A binder for this site on the Aeromonas DUF3630 family protein faces a mixed chemical problem. The surface combines aromatic rings with acidic and basic side chains, and covering it displaces water from charged groups, which then need new partners.

Target sequence: MDEASGTLLLAHHNLDWDNFPALAAGLLDEWELELLLQDSGADRHSWQLGFEGTRIWLHFEHYSGCWLSADDEEGRATLRWLSQRYKD

Starting minibinder: SLREELKKLSKFLREYSFSLPKEKIDIIWYVVKYIRLVLKGGEKAEEKAEKAEYKVRFLIKKMDISFITLINISIDKIKYYKLLN

Predicted starting complex, target first:
Amino acid sequence: MDEASGTLLLAHHNLDWDNFPALAAGLLDEWELELLLQDSGADRHSWQLGFEGTRIWLHFEHYSGCWLSADDEEGRATLRWLSQRYKD
Amino acid sequence: SLREELKKLSKFLREYSFSLPKEKIDIIWYVVKYIRLVLKGGEKAEEKAEKAEYKVRFLIKKMDISFITLINISIDKIKYYKLLN
Repeated sequence: MDEASGTLLLAHHNLDWDNFPALAAGLLDEWELELLLQDSGADRHSWQLGFEGTRIWLHFEHYSGCWLSADDEEGRATLRWLSQRYKD
Repeated sequence: SLREELKKLSKFLREYSFSLPKEKIDIIWYVVKYIRLVLKGGEKAEEKAEKAEYKVRFLIKKMDISFITLINISIDKIKYYKLLN
């Protein structure tokens, strides 16, 4: 996790615009996240997710890949928690 | 409220986990998942919650008594909320 930018890069091989929703659904199920908002463009996805009253974002862009981001300290704390599972 | 008490428990366990080894972090992950499923409610959430609780009780058997005690107290608190709601 990058603490300065409040982002958590997600490594996923062969990720694209078409298979992103399946990845996202799997993450929501594994982490019991709430889907609050879903916004998609031609080459991007941006999903706002809920975790116990905090809000975080799940992003996909074709050339940038997939990452989680948070705009406040509560969201960043949630990302720190989620990152413990990914590191191992 | 009881709902807010469970959210406080979840936050406490998550913060505490940063001082723990991986095996205990994995167990706390299931306890936090159990809390979230109990708060969510519904038939599918209840089914998943039972699986999460079972996994926690199986995994803690290998841990020290201090950790086992913390987890069991946490589970009992969550089940108390469930009975009242």

Every structure and effect described here is predicted by computation, not measured. Target residues are always marked as such; all others belong to the binder.

At the start, helix 2 lays W29, I28 and V32 against target W81, while R36 and K40 form salt bridges with target E52 and E32, respectively. Helix 1 contributes S10, R14, S17 and F18, and K48 reaches from helix 3 to target D29 and E32.

## Step 1: W29 and R36

The model suggests that W29->E with R36->I greatly loosens binding relative to the starting design, which is kept. W29 lies against target W31, W81, L82 and R85, while R36 pairs with target E52 and hydrogen-bonds to the backbone of target E32. The variant cannot be placed reliably. Either mutation could be responsible: glutamate brings charge to an aromatic patch, and isoleucine cannot make arginine's polar bonds.

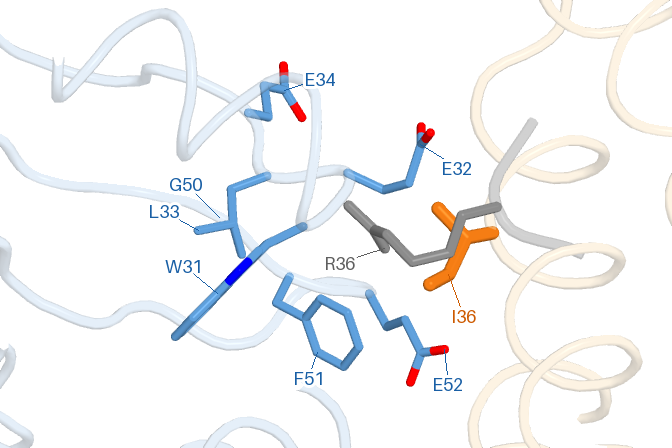
R36->I is shown with the old side chain gray, the new one orange, and target W31, E32, F51 and E52 among the blue residues. The close-ups each come from a single predicted structure, whose polar contacts are dashed; the text goes by what most predictions agree on, which may be fewer bonds.

## Step 2: W29 and R36 again

In the variant with W29->Y and R36->K, the predicted interaction is preserved, and the starting design stays. Tyrosine still touches target W31, W81 and R85, losing target L82 but hydrogen-bonding to the backbone of target E30. Lysine keeps the bond to the backbone of target E32 without the salt bridge to target E52. Retaining a ring and a positive charge appears to suffice here.

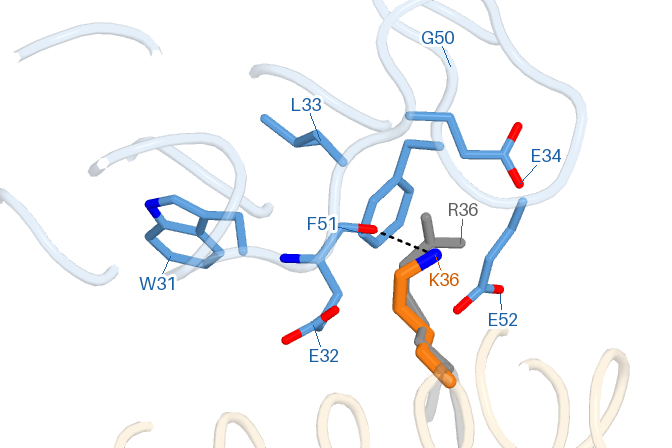
R36->K is shown beside target E32, F51 and E52.

## Step 3: S17 and W29

With S17->G and W29->Y, predicted binding is worse than that of the starting design. Glycine gives up the hydrogen bond to target Q84, and neither Y29 nor V32 now rests on target W81. Since tyrosine is tolerated in step 2, suspicion falls on glycine, which also tends to destabilize helices, although neither mutation is tested alone.

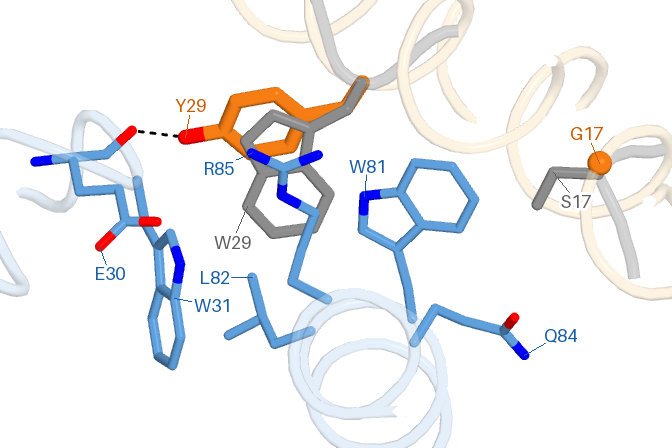
W29->Y and S17->G appear with target E30, W31, W81, Q84 and R85.

## Step 4: K7 and W29

Applied to the starting design, K7->E with W29->F is predicted to favor binding, and both are carried forward. Phenylalanine keeps the contacts with target W31, W81 and R85 but no longer reaches target L82. Position 7, on helix 1, only grazes target E52 with either charge. The smaller ring may fit more easily, but the contacts show no clear source for the gain.

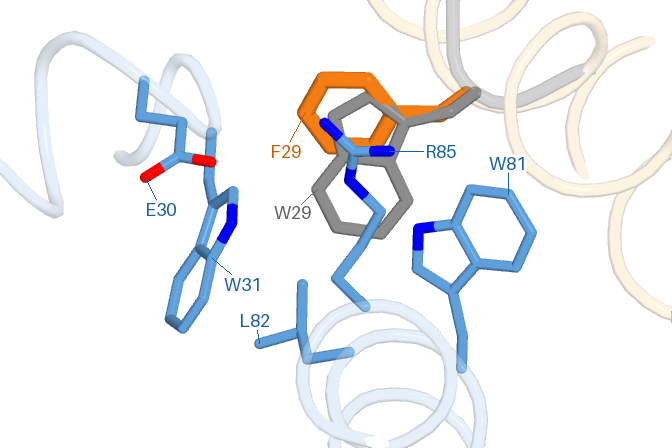
W29->F is shown among target W31, W81, L82 and R85.

## Step 5: F29 and L37

Modeling suggests that F29->L with L37->A loosens binding sharply compared with the best design so far. No dependable complex emerges. Leucine lacks the flat face that F29 offers target W31 and W81, and alanine shortens the side chain resting on target E32. Both are hydrophobic, so the loss may reflect shape and reach along helix 2.

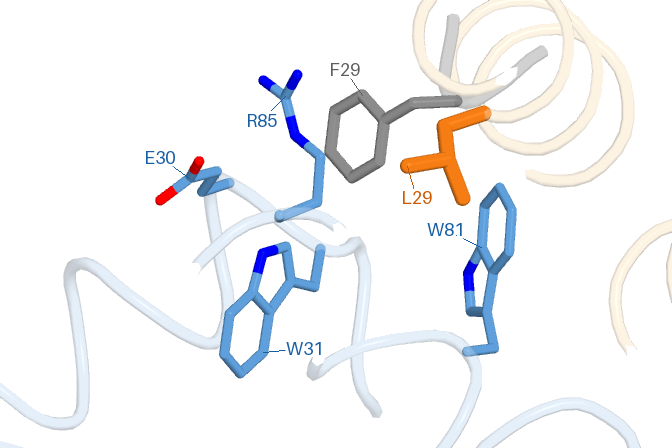
F29->L, overlaid on the earlier design's pose, appears with target W31, W81 and R85.

## Step 6: F18, F29 and R36

In the variant with F18->D, F29->L and R36->K, the predicted interaction is much weaker, and its geometry is uncertain. Aspartate replaces a helix 1 ring lying against target R80 and Q84, while leucine again removes the ring beside target W31 and W81. Lysine at 36 is tolerated in step 2, making the lost rings the likelier causes.

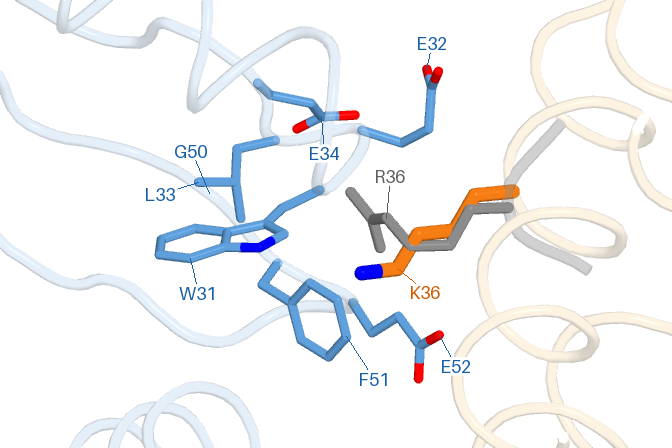
R36->K, overlaid on the earlier design's pose, appears with target E32, F51 and E52.

## Step 7: S10, R14 and K44

With S10->N, R14->K and K44->E, predicted binding surpasses that of the best design so far, and all three are kept. On helix 1, asparagine preserves the hydrogen bond to target E52. Lysine retains the salt bridge to that glutamate and the contact with target W81, but leaves target F51. Position 44, on helix 3, has no lasting contact before or after.

Elsewhere, K22 gains a hydrogen bond to the backbone of target R85 and a contact with target K87, and K33 gains a bond to the backbone of target D29. Helix 2 may be better seated, though no single mutation can be credited.

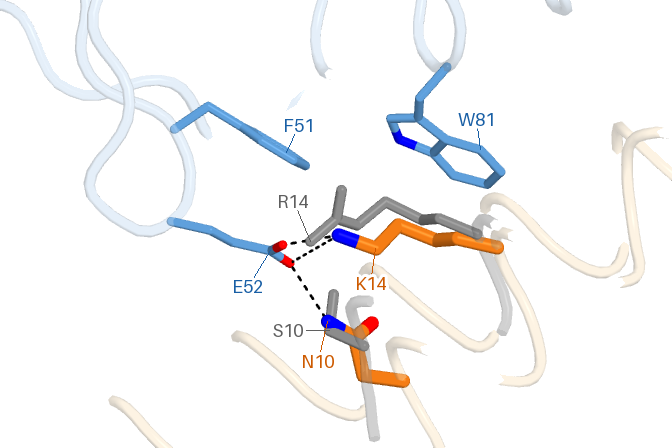
R14->K and S10->N are shown with target F51, E52 and W81.

## Step 8: K51 and I65

Applied to the best design so far, K51->E with I65->E is expected to disfavor binding strongly, leaving no credible bound arrangement. Neither K51 on helix 3 nor I65 on helix 4 steadily touches the target, so contacts do not explain the result. Added negative charge facing an acidic target, or a disturbed fold, might contribute.

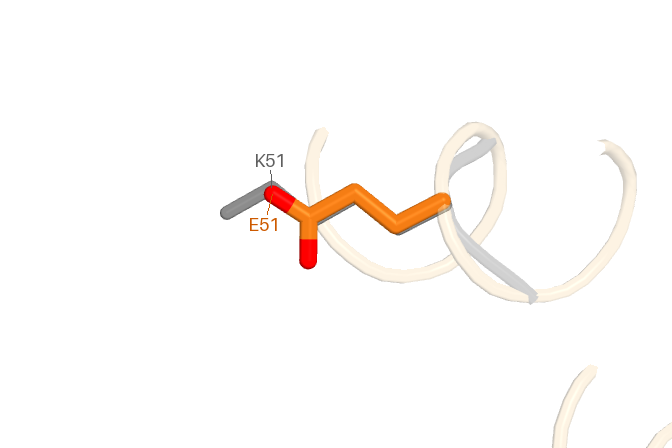
K51->E is overlaid on the earlier design's pose, with no target residue near enough to draw.

## Step 9: N10, S17 and K33

The model suggests that N10->P, S17->L and K33->R together loosen binding severely, and it cannot position the variant with confidence. The first two remove side chains that hydrogen-bond to target E52 and Q84, and proline may distort helix 1 because it lacks a backbone NH. Arginine keeps the charge of K33 but may not reproduce its bonds to the backbone of target D29 and E30.

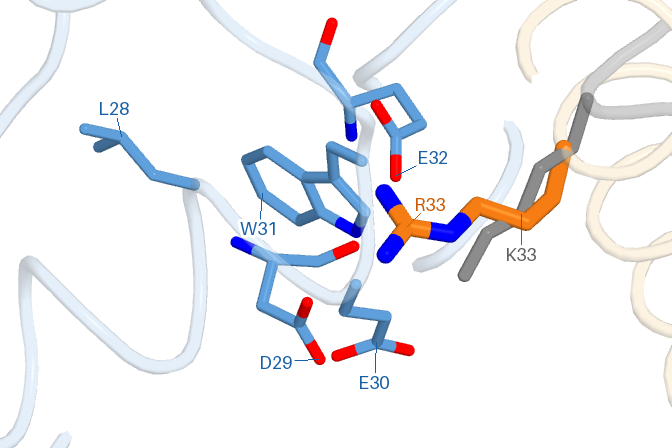
K33->R, overlaid on the earlier design's pose, appears with target D29, E30 and E32.

## Step 10: D26 and K48

In the variant with D26->H and K48->R, the computed interaction is greatly weakened, with no reliable complex to inspect. D26 on helix 2 forms a salt bridge with target R85, and K48 pairs with target D29 and E32. Histidine removes a complementary charge whereas arginine keeps one, so position 26 is the more plausible cause.

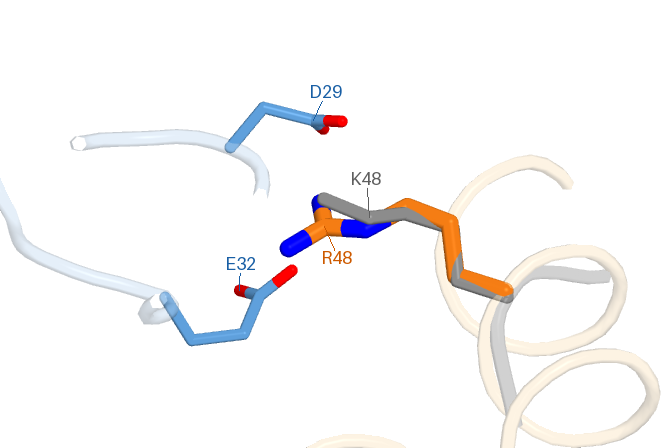
K48->R, overlaid on the earlier design's pose, appears with target D29 and E32.

## Step 11: I25 and Y80

With I25->A and Y80->K, predicted binding is better than that of the best design so far, and both are adopted. I25 on helix 2 lies against target Q84 and K87, which alanine only brushes. Position 80 on helix 4 makes no stable contact in either form.

S17 gains a backbone hydrogen bond with target K87, and K22 no longer holds its positive charge close to target R85. Against this, I28 leaves target W81 and R36 loses a bond to the backbone of target W31. A smaller residue at 25 may let its neighbors settle more favorably, though Y80->K could also contribute.

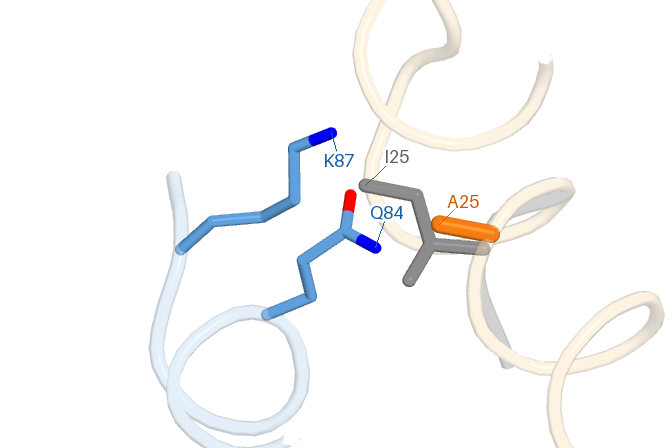
I25->A is shown beside target Q84 and K87.

## Step 12: L2 and E15

Applied to the best design so far, L2->E with E15->D is predicted to be about neutral for binding, and neither is kept. These helix 1 positions have no persistent target contact before or after, which may explain the tolerance. A new backbone hydrogen bond between A25 and target R85 brings no evident benefit.

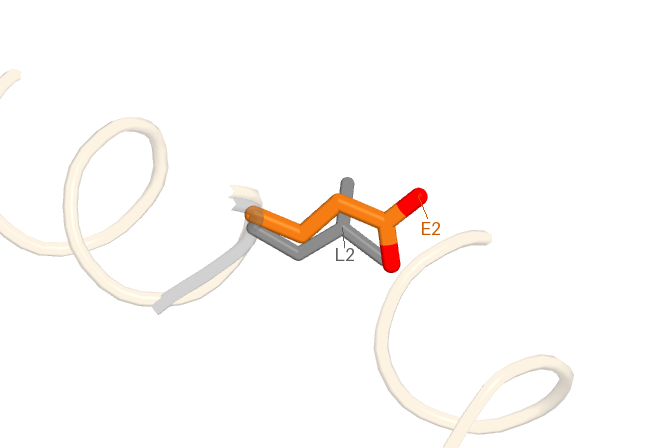
L2->E is shown with no target residue close enough to draw.

## Step 13: K22, D26 and K33

Modeling suggests that K22->Q, D26->S and K33->F make binding far looser, leaving the binder's placement unresolved. Three charges disappear from helix 2. Serine cannot replace the salt bridge to target R85, and a phenyl ring cannot hydrogen-bond to the backbone of target D29 and E30. Glutamine might keep the bond from K22 to the backbone of target R85, but the effects cannot be separated.

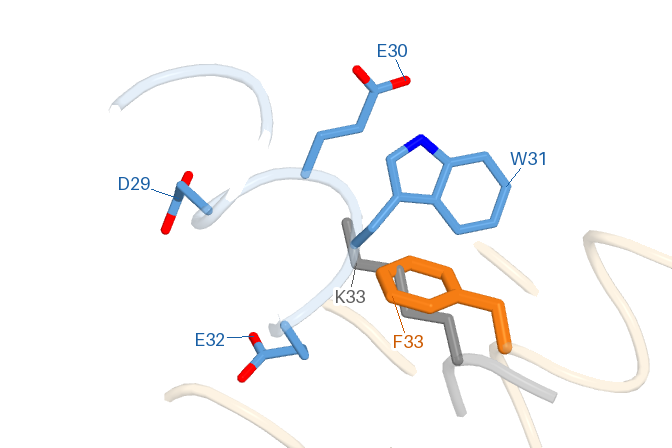
K33->F is shown with target D29, E30, W31 and E32.

## Step 14: Y30 and K51

In the variant with Y30->L and K51->E, the predicted interaction is much weaker, and no trustworthy complex forms in the model. Leucine lacks the hydroxyl with which Y30, on helix 2, can hydrogen-bond to target E30. However, K51->E also accompanies the loss in step 8, so this result does not establish a need for tyrosine.

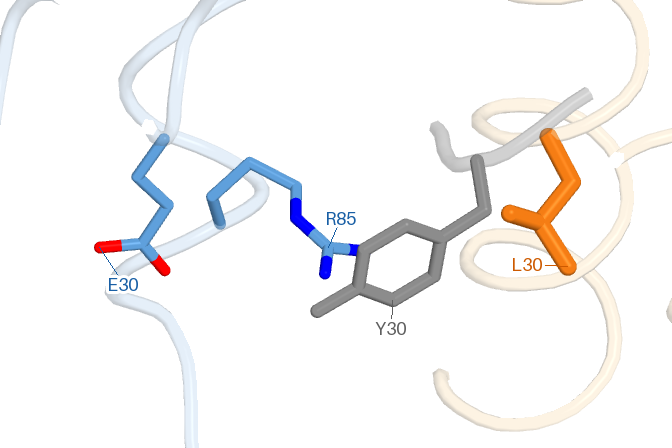
Y30->L is shown beside target E30 and R85.

## Step 15: A52 and I65

With A52->V and I65->E, expected binding roughly equals that of the best design so far, which is retained. Neither position, on helices 3 and 4 respectively, engages the target, although K33 gains a salt bridge to target E30. The tolerance of I65->E here points toward K51->E as the problem in step 8, allowing for the different backgrounds.

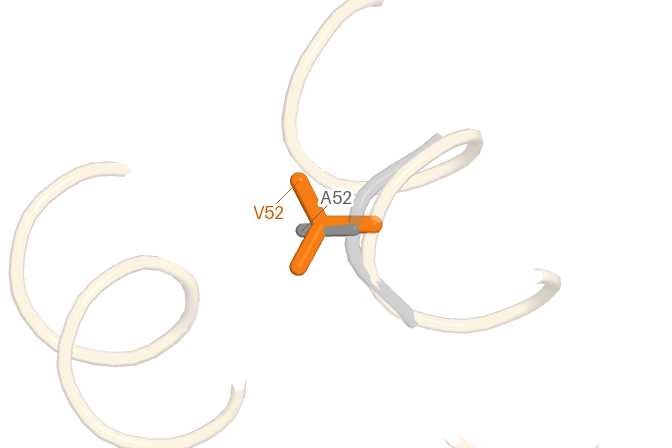
A52->V is shown with no target residue within drawing range.

## Step 16: L20 and D26

Applied to the best design so far, L20->R with D26->E is predicted to disfavor binding heavily, and the new contacts cannot be assigned. L20, in the loop after helix 1, makes a backbone hydrogen bond with target K87, so arginine may bring like charges together. Glutamate keeps the charge at 26, but its extra length could misalign the salt bridge to target R85.

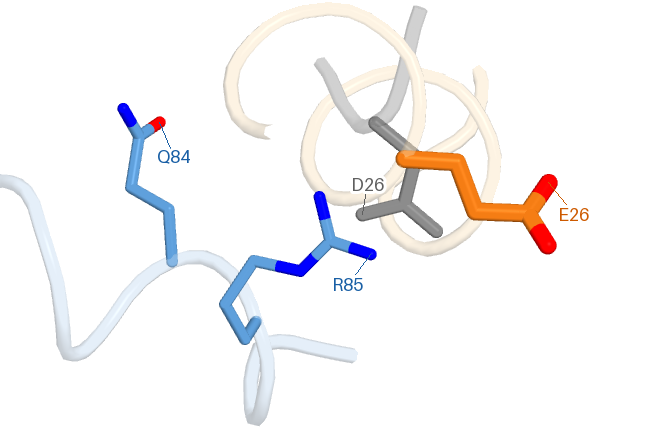
D26->E, overlaid on the earlier design's pose, appears with target Q84 and R85.

## Step 17: K51, F58 and L59

The modeled complex suggests that K51->E, F58->K and L59->K greatly loosen binding. None of these helix 3 positions holds a target contact before or after. K33 loses its bond to the backbone of target D29, while R36 gains contacts with target W31 and E32, shifts that hardly explain so large a loss. K51->E is again suspect, and charging two hydrophobic positions may also unsettle the fold.

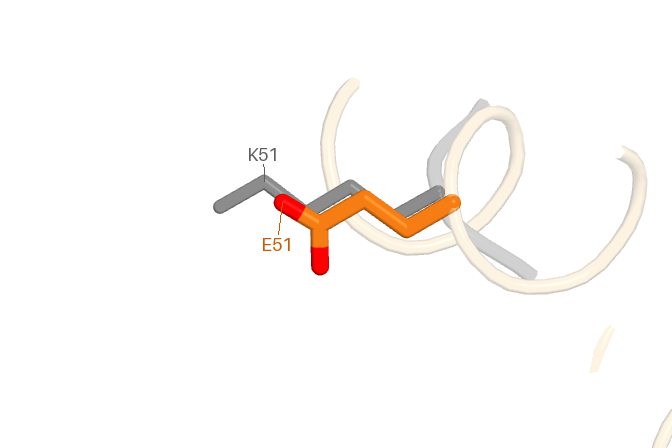
K51->E is shown with no target residue near enough to include.

## What the target wants from a binder

The best design overall comes from step 11 and is predicted to bind far better than the start. It carries K7->E, S10->N, R14->K, I25->A, W29->F, K44->E and Y80->K.

Final sequence: SLREELEKLNKFLKEYSFSLPKEKADIIFYVVKYIRLVLKGGEEAEEKAEKAEYKVRFLIKKMDISFITLINISIDKIKKYKLLN

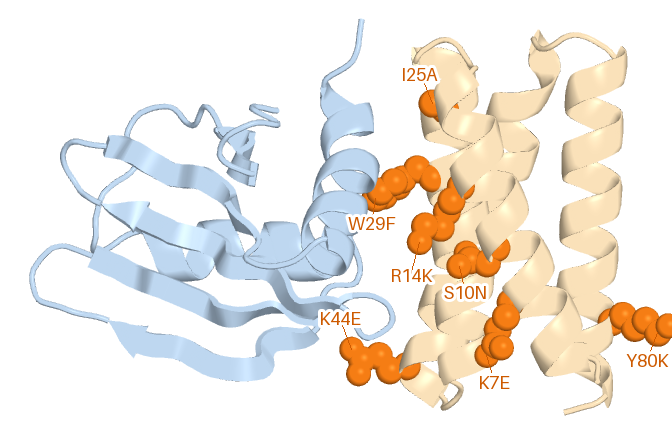
The final complex shows the target in pale blue, the binder in pale orange, and side chains that differ from the start as orange spheres.

The predictions favor an aromatic ring at position 29 against target W31, W81 and R85, with F18 and V32 also covering target W81. Phenylalanine fills position 29 in the best design, and a small residue suffices at 25.

Around this center, they favor complementary polar groups. A hydrogen-bonding residue at 10 and positive residues at 14 and 36 surround target E52, while lysines at 33 and 48 meet the acidic stretch from target D29 to E32. Aspartate at 26 pairs with target R85, and S17, L20 and K22 hydrogen-bond along target Q84 to K87.

The predictions disfavor variants that lose the ring at 29, replace D26, K33 or S17, or put glutamate at 51, even though that position lies outside the interface. Because every mutation is tested alongside others, these preferences are inferences from recurring patterns.